Target: Protein export cytoplasm protein SecA ATPase RNA helicase, from Bacillales (possibly one domain of it): MITIEELRTEEEVVQIFPLMKDLRPYLDEARFREIWRTMQPDGYRIYAMYDDGELVAFTGIQIRMNMYYFRHVFVHELVTSAGRRSKGYGEKLLTFVHEWGRENDCVTVALKSALTRDAAHRFYEEKMGYDCFCYSFKKELVE
Starting binder, a 77-residue minibinder: QEIDLDDDGYYYLYILYKDKDGRPVEIAVRLRIDPDDPDNADTRYLRRLLRNNRYYRTEDGIYIYRNGRLTYRIRKR

Every structure and every change in binding described here is a computational model's prediction; none has been measured.

## Variant 1: R30H and R32L

Both edits fall on strand 2 of the binder. Arg30 pairs through its backbone with the target's Ile4, and its side chain lies against Glu5 and forms a salt bridge with it. Arg32 hydrogen-bonds to the backbone of the target's Glu6 and forms a salt bridge with Glu12, with Arg8 close by.

Note: R30H with R32L is expected to weaken the complex with the target, by a wide margin. The model finds no reliable placement for His30 or Leu32. A likely factor is lost positive charge opposite acidic residues, since His is at most partly charged and Leu not at all. The working design stays as it was.

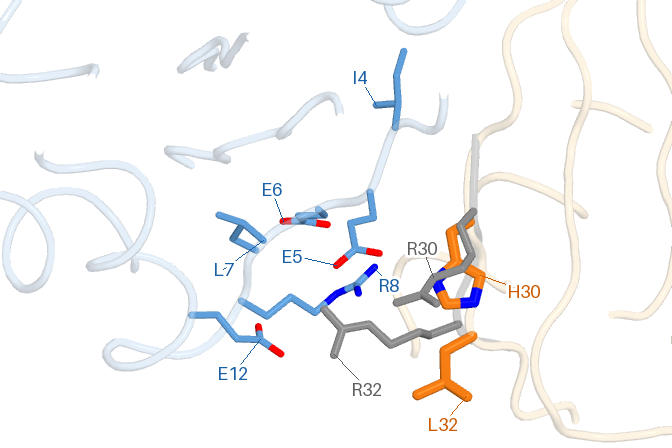
Close-up of R30H and R32L near the target's Glu5, Glu6, Arg8 and Glu12, with old side chains gray, new ones orange and target residues blue. Here and below, any dashes link polar atoms that lie close in one sampled model; a bond that most other predictions lack is treated as absent in the text.

## Variant 2: R30D and Y72H

Arg30 is edited again, now to an acid. Tyr72, on strand 5, hydrogen-bonds to the target's Glu99 and Glu103 and packs against Glu103.

The R30D, Y72H variant of the binder is predicted to lose a great deal of affinity. Asp30 keeps the backbone pairing with Ile4 but sets a negative charge near Glu5, where a salt bridge had been. His72 still reaches Glu99 but not Glu103. Repulsion at Glu5 probably contributes, though the pair does not isolate it. Neither edit is kept.

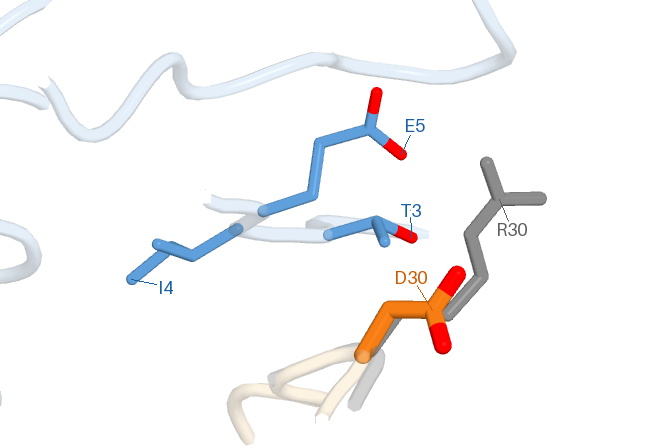
Close-up of R30D beside the target's Thr3, Ile4 and Glu5.

## Variant 3: Y45E and R66Q

Tyr45, on helix 1, packs against the target's Trp100 and Glu103. Arg66, on strand 4, forms salt bridges with Glu99 and Glu103, with the target's Arg102 nearby.

Y45E with R66Q is predicted to be strongly unfavorable for binding. Neither new residue has a dependable modelled position. Both edits make the binder more negative beside two target glutamates, which plausibly hurts. The working design is unchanged.

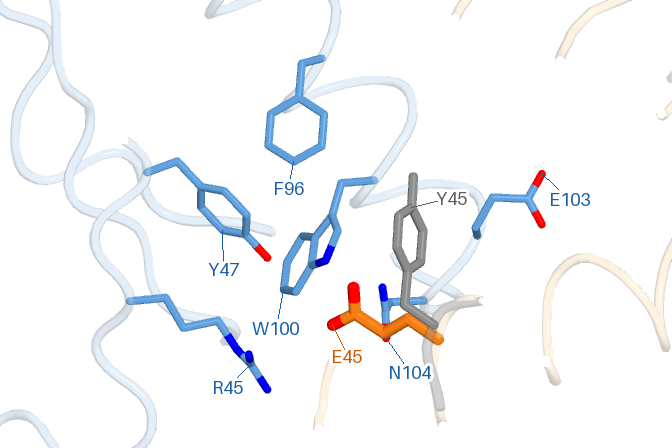
Close-up of Y45E, with the variant laid onto the earlier design's pose, near the target's Phe96, Trp100 and Glu103.

## Variant 4: A41P and N53D

Ala41 opens helix 1 and makes only slight contact with the target's Glu6, Arg8 and Arg45. Asn53, in a loop, hydrogen-bonds to Glu103.

Computed for A41P with N53D: tighter binding to the target. Pro41 now packs against Arg8, while Asp53 has no lasting contact. Elsewhere, the binder's Arg51 gains a hydrogen bond to the backbone of Glu103 and a salt bridge with Asp105, and Arg66 loses its salt bridge with Glu99. Proline is often well tolerated at the start of a helix, which may help here, but the two edits are not separated. Both are carried forward.

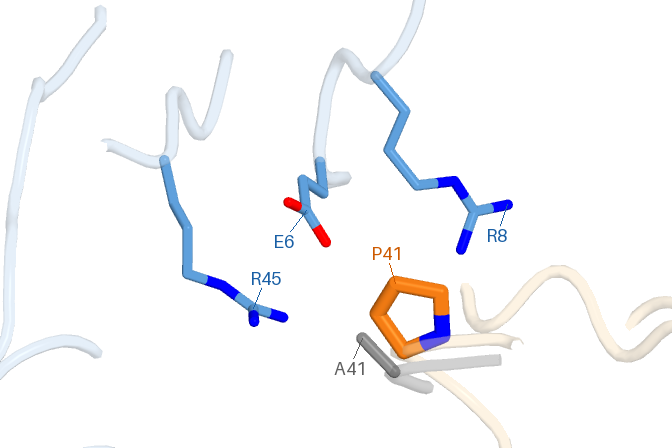
Close-up of A41P near the target's Glu6, Arg8 and Arg45.

## Variant 5: D42E and R51V

Asp42, on helix 1, forms a salt bridge with the target's Arg8 and sits near Glu6. Arg51, on the same helix, hydrogen-bonds to the backbone of Glu103 and forms salt bridges with Glu103 and Asp105.

Note: D42E with R51V is expected to leave the complex with the target about as strong as before. Glu42 keeps the Arg8 salt bridge and adds a hydrogen bond and packing at Tyr47. Val51 has no stable contact, and Arg32 loses its contacts with Glu6 and Glu12. Gains and losses may simply offset each other. Neither edit is carried forward.

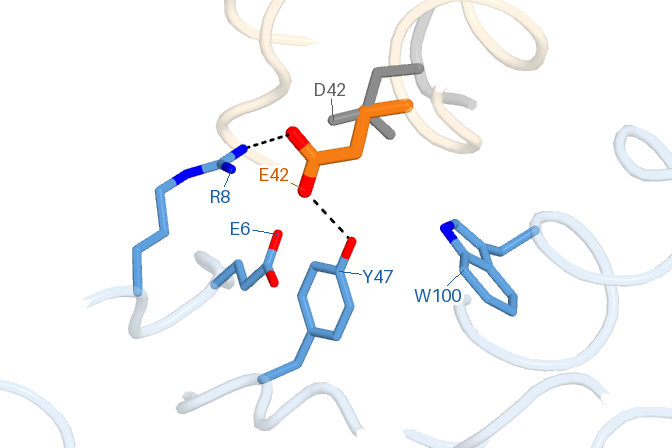
Close-up of D42E, with the old binder laid onto the new pose, near the target's Glu6, Arg8 and Tyr47.

## Variant 6: I15K and R48K

Ile15, on strand 1, packs against the target's Phe96 and Glu99. Arg48, on helix 1, hydrogen-bonds to Asn104 and to the backbone of Glu103, packs against Asn104 and forms a salt bridge with Asp105. The target's Arg71 is also near.

The I15K, R48K variant of the binder is predicted to lose affinity. Lys15 finds a salt bridge with Glu103 but gives up the packing on Phe96, and Lys48 holds no stable contact. Trading an apolar contact for a charged one may cost more than it returns, though Lys48 could account for part of the loss. Both edits are dropped.

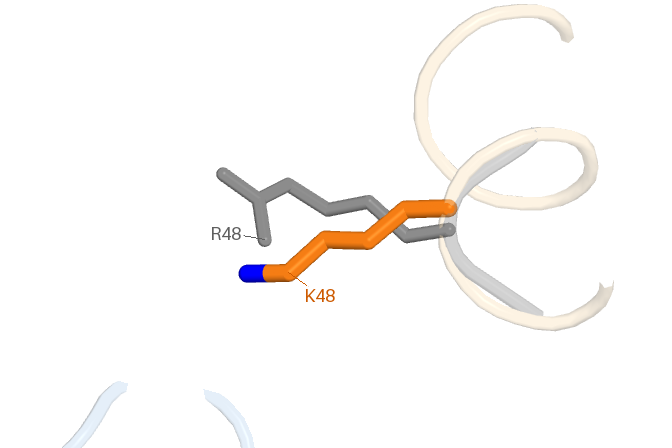
Close-up of R48K, with the old binder laid onto the new pose and no target residue close enough to be drawn.

## Variant 7: N40R and Y72L

Asn40, in the loop before helix 1, only grazes the target's Arg8. Tyr72 hydrogen-bonds to Glu99 and Glu103 and now packs against both.

N40R with Y72L is predicted to be strongly unfavorable for binding. The model commits to no position for Arg40 or Leu72. Arg40 brings positive charge toward Arg8, which may be part of the problem; the share due to Leu72 cannot be read. The working design stands.

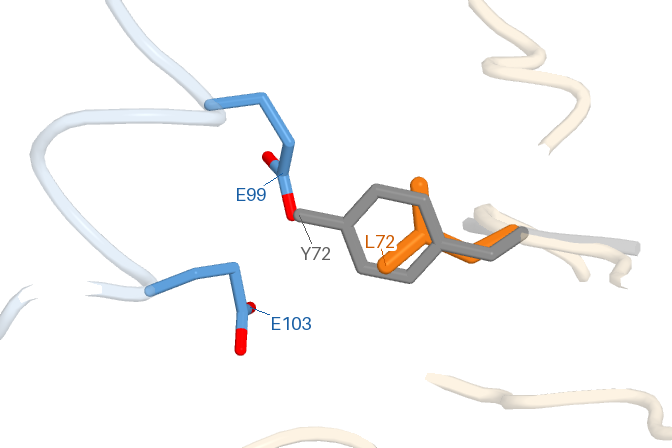
Close-up of Y72L near the target's Glu99 and Glu103.

## Variant 8: A28F and R32K

Ala28, on strand 2, packs against the target's Thr3 and pairs through its backbone with Ile4. Arg32 still contacts the backbone of Glu6 and forms its salt bridge with Glu12.

Computed for A28F with R32K: much weaker binding to the target. Neither residue is placed with confidence. Phe is far bulkier than Ala and may crowd a strand lying close to the target. Lys32 keeps its positive charge, but its effect is not isolated. Neither edit is kept.

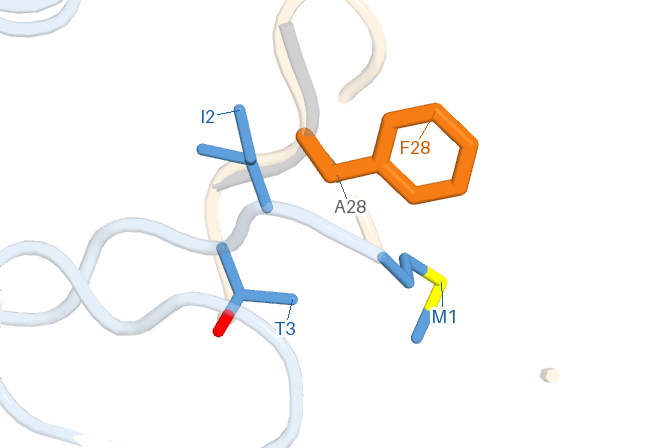
Close-up of A28F near the target's Met1, Ile2 and Thr3.

## Variant 9: Y17W and R48I

Tyr17, on strand 1, packs against the target's Thr95. Arg48 has the contacts with Glu103, Asn104 and Asp105 described above.

Note: Y17W with R48I is expected to weaken the complex with the target severely. No trustworthy arrangement emerges for either side chain. Ile48 can form neither the hydrogen bonds nor the salt bridge of Arg48, a plausible contributor; the role of Trp17 stays unclear. The working design is unchanged.

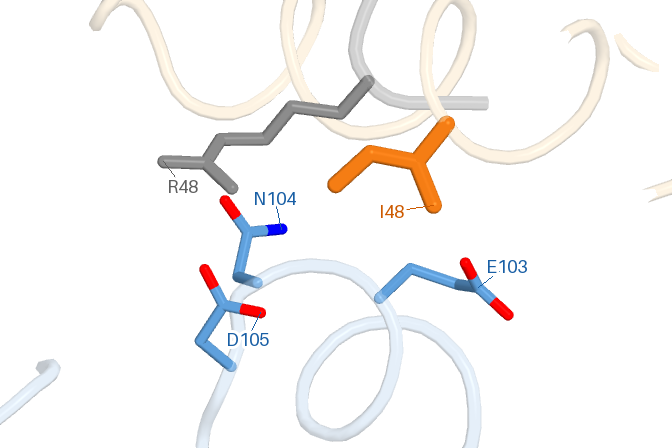
Close-up of R48I near the target's Glu103, Asn104 and Asp105.

## Variant 10: A28N, R32V and R51S

Three edits come together here. Ala28 packs against Thr3 and pairs with Ile4, Arg32 engages Glu6 and Glu12, and Arg51 engages Glu103 and Asp105.

The A28N, R32V, R51S variant of the binder is predicted to lose a great deal of affinity. Asn28 pairs with both Ile2 and Ile4 and packs against Met1, Val32 packs against Arg8, and Ser51 makes no lasting contact. The whole pose shifts, and Ile15 loses its packing on Phe96 and Glu99. That lost apolar contact may matter, but no single edit can be blamed. None is kept.

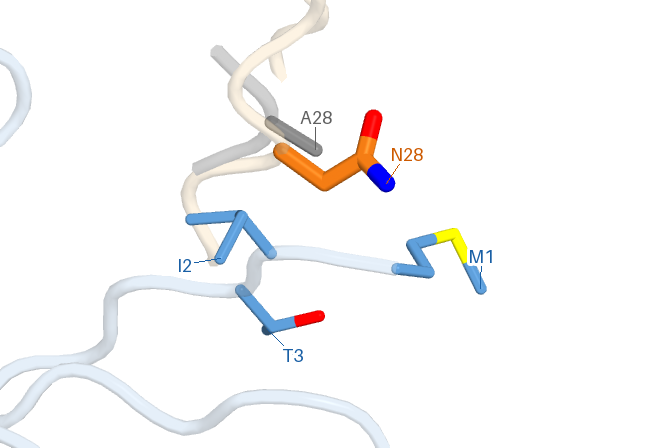
Close-up of A28N near the target's Met1, Ile2 and Thr3.

## Variant 11: R30H and Y45V

Arg30 pairs with Ile4 and forms its salt bridge with Glu5. Tyr45 now packs against the target's Phe96 as well as Trp100 and Glu103.

R30H with Y45V is predicted to be unfavorable for binding. His30 keeps the backbone pairing and hydrogen-bonds to Glu5, but the salt bridge is gone. Val45 keeps Trp100 and Glu103 but no longer reaches Phe96. A smaller side chain covering less of the apolar surface fits the result, as does the weaker contact at Glu5. Both edits are dropped.

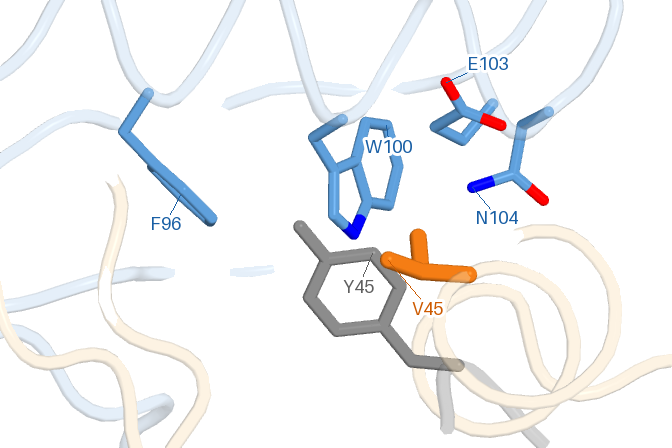
Close-up of Y45V near the target's Phe96, Trp100 and Glu103.

## Variant 12: Y17I and Y72E

Tyr17 packs against Thr95, and Tyr72 both packs against and hydrogen-bonds to Glu99 and Glu103.

Computed for Y17I with Y72E: much weaker binding to the target. Neither side chain has a settled place in the model. Glu72 would bring negative charge toward two target glutamates, a likely source of repulsion, while the effect of Ile17 is not isolated. The working design stays.

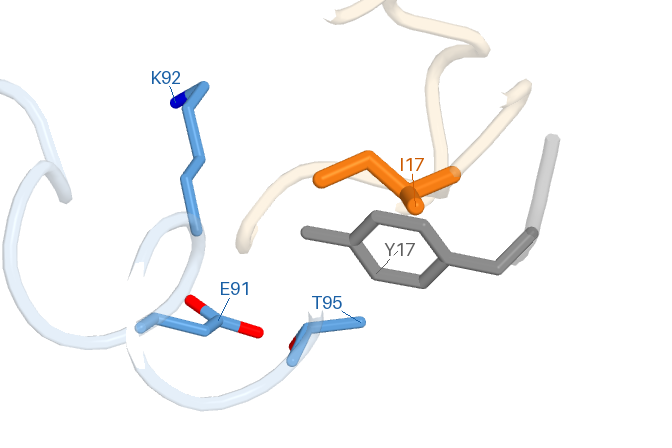
Close-up of Y17I near the target's Glu91, Lys92 and Thr95.

## Variant 13: I15D, A28V and L49K

Ile15 packs against Phe96 and Glu99, Ala28 against Thr3, and Leu49, on helix 1, against Glu103.

Note: the I15D, A28V, L49K combination is expected to weaken the complex with the target. Asp15 has no stable contact. Val28 pairs with Ile2 and Ile4 and packs against Met1, and Lys49 forms salt bridges with Glu99 and Glu103. The pose shifts as well. Losing the apolar contact of Ile15 with Phe96 is a likely cost, one the new salt bridges do not appear to repay. None of the three is kept.

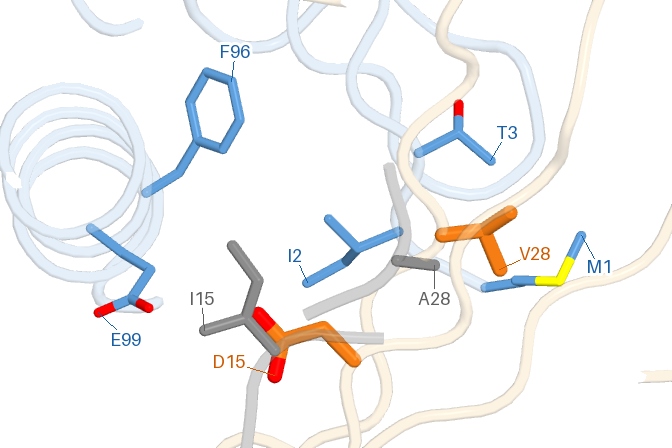
Close-up of A28V and I15D near the target's Met1, Thr3, Phe96 and Glu99.

## Variant 14: V29K and D42F

Val29, on strand 2, packs against the target's Ile4 and Phe96. Asp42 forms its salt bridge with Arg8.

The V29K, D42F variant of the binder is predicted to lose a great deal of affinity. The model cannot position either residue reliably. Lys29 puts a charge where an apolar side chain met apolar neighbors, and Phe42 cannot form a salt bridge; either could contribute. Neither edit is kept.

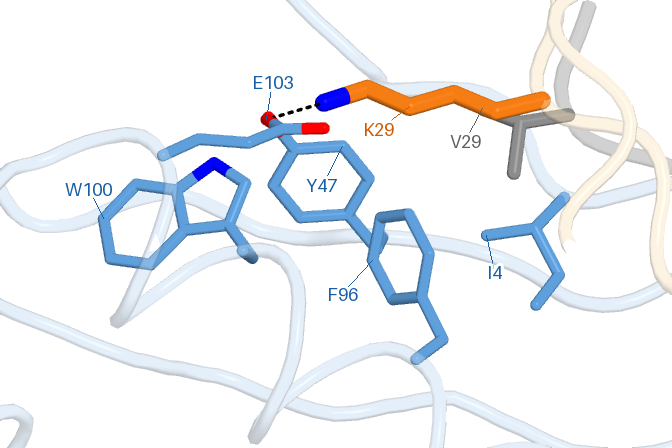
Close-up of V29K near the target's Ile4, Phe96 and Trp100.

## Variant 15: Y45M, R48N and Y72N

Tyr45 packs against Phe96, Trp100 and Glu103. Arg48 engages Glu103, Asn104 and Asp105, and Tyr72 engages Glu99 and Glu103.

Y45M, R48N and Y72N together are predicted to be favorable for binding. Met45 keeps all three contacts and adds Glu99. Asn48 retains only the hydrogen bond to the backbone of Glu103, and Asn72 only the one to Glu99. The pose shifts: Ala28 now pairs with Ile2 as well as Ile4, while Arg32 loses Glu6 and Glu12. Met's long, flexible apolar side chain suits the surface around Phe96 and Trp100, but the gain belongs to the trio. All three edits are carried forward.

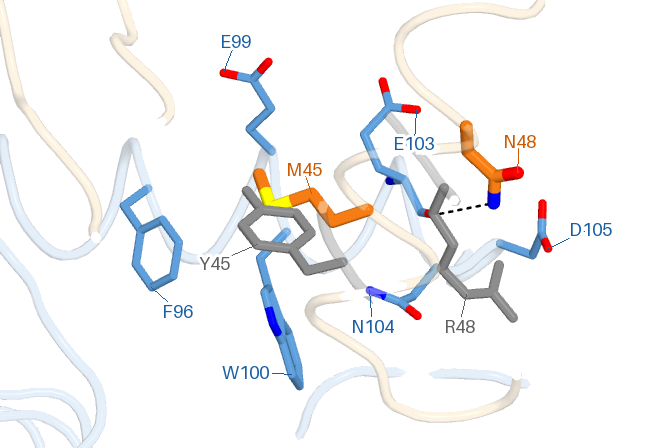
Close-up of Y45M and R48N near the target's Phe96, Trp100, Glu103 and Asn104.

## Variant 16: K20S and N72F

Lys20, in a loop, lies at the edge of contact with the target's Lys127. Asn72 hydrogen-bonds to Glu99.

Computed for K20S with N72F: tighter binding to the target. Ser20 hydrogen-bonds to Glu91 through both its backbone and its side chain, and Phe72 packs against Glu99. In exchange, Tyr17 loses its contacts with Glu91. Removing a positive charge beside Lys127 may help, though the two edits are not separated. Both are carried forward.

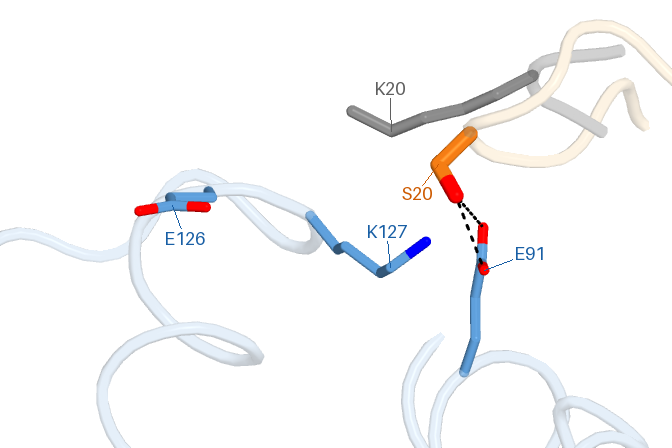
Close-up of K20S near the target's Glu91, Glu126 and Lys127.

## Variant 17: A28Q and N40D

Ala28 pairs through its backbone with Ile2 and Ile4. Asn40 makes only a glancing contact with Arg45.

Note: A28Q with N40D is expected to leave the complex with the target essentially unchanged. Gln28 keeps both pairings and packs against Met1 and Thr3, and Asp40 forms a salt bridge with Arg45. The contacts do not explain why these additions bring no gain. Neither edit is carried forward.

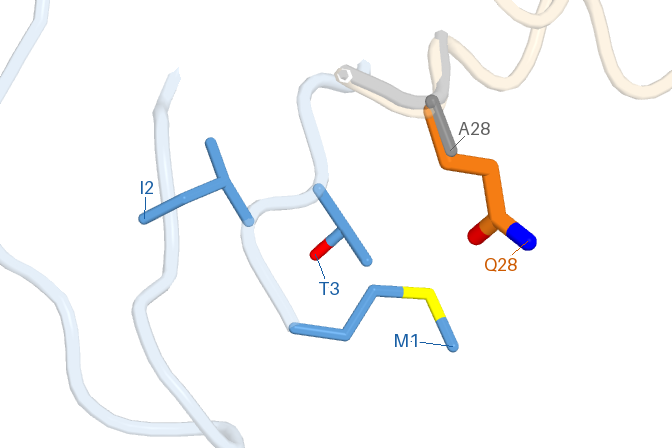
Close-up of A28Q near the target's Met1, Ile2 and Thr3.

## The best design

The best design is the one reached with variant 16. It carries A41P, N53D, Y45M, R48N, K20S and, at position 72, Phe in place of the original Tyr. It is predicted to bind far more strongly than the starting binder.

Best design: QEIDLDDDGYYYLYILYKDSDGRPVEIAVRLRIDPDDPDNPDTRMLRNLLRNDRYYRTEDGIYIYRNGRLTFRIRKR

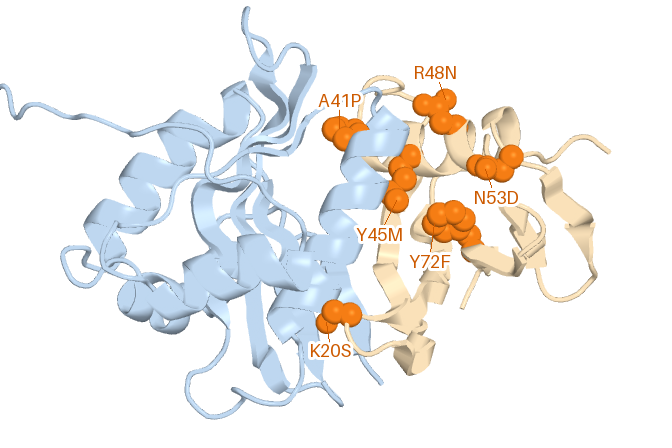
The whole complex, with the target pale blue, the binder pale orange and the side chains that differ from the start shown as orange spheres.

## What this target wants from a binder

The predictions favor an apolar center. Ile15, Val29 and Met45 cover the target's Phe96, with Met45 also reaching Trp100. Charged replacements at all three positions appear only in weaker variants, and so does the smaller Val45.

Beside it, strand 2 pairs with the target's edge through Ala28 and Arg30. Position 28 seems to tolerate Gln, while Phe appears only in a much weaker pair. Position 30 calls for a positive side chain facing Glu5; Asp and His both come with losses.

Around Glu99 and Glu103, the predictions favor keeping Arg66 and avoiding added negative charge at positions 45 and 72. Phe72 works in the best design, whereas Leu, His and Glu there accompany large losses. Asp42 suits the basic patch of Arg8 and Arg45. At position 48, Asn can replace Arg in the right company, but Lys and Ile come with losses. Position 51 looks more forgiving, since losing its arginine alongside D42E costs little.

Most edits were tested together, so these preferences are leads to test one at a time.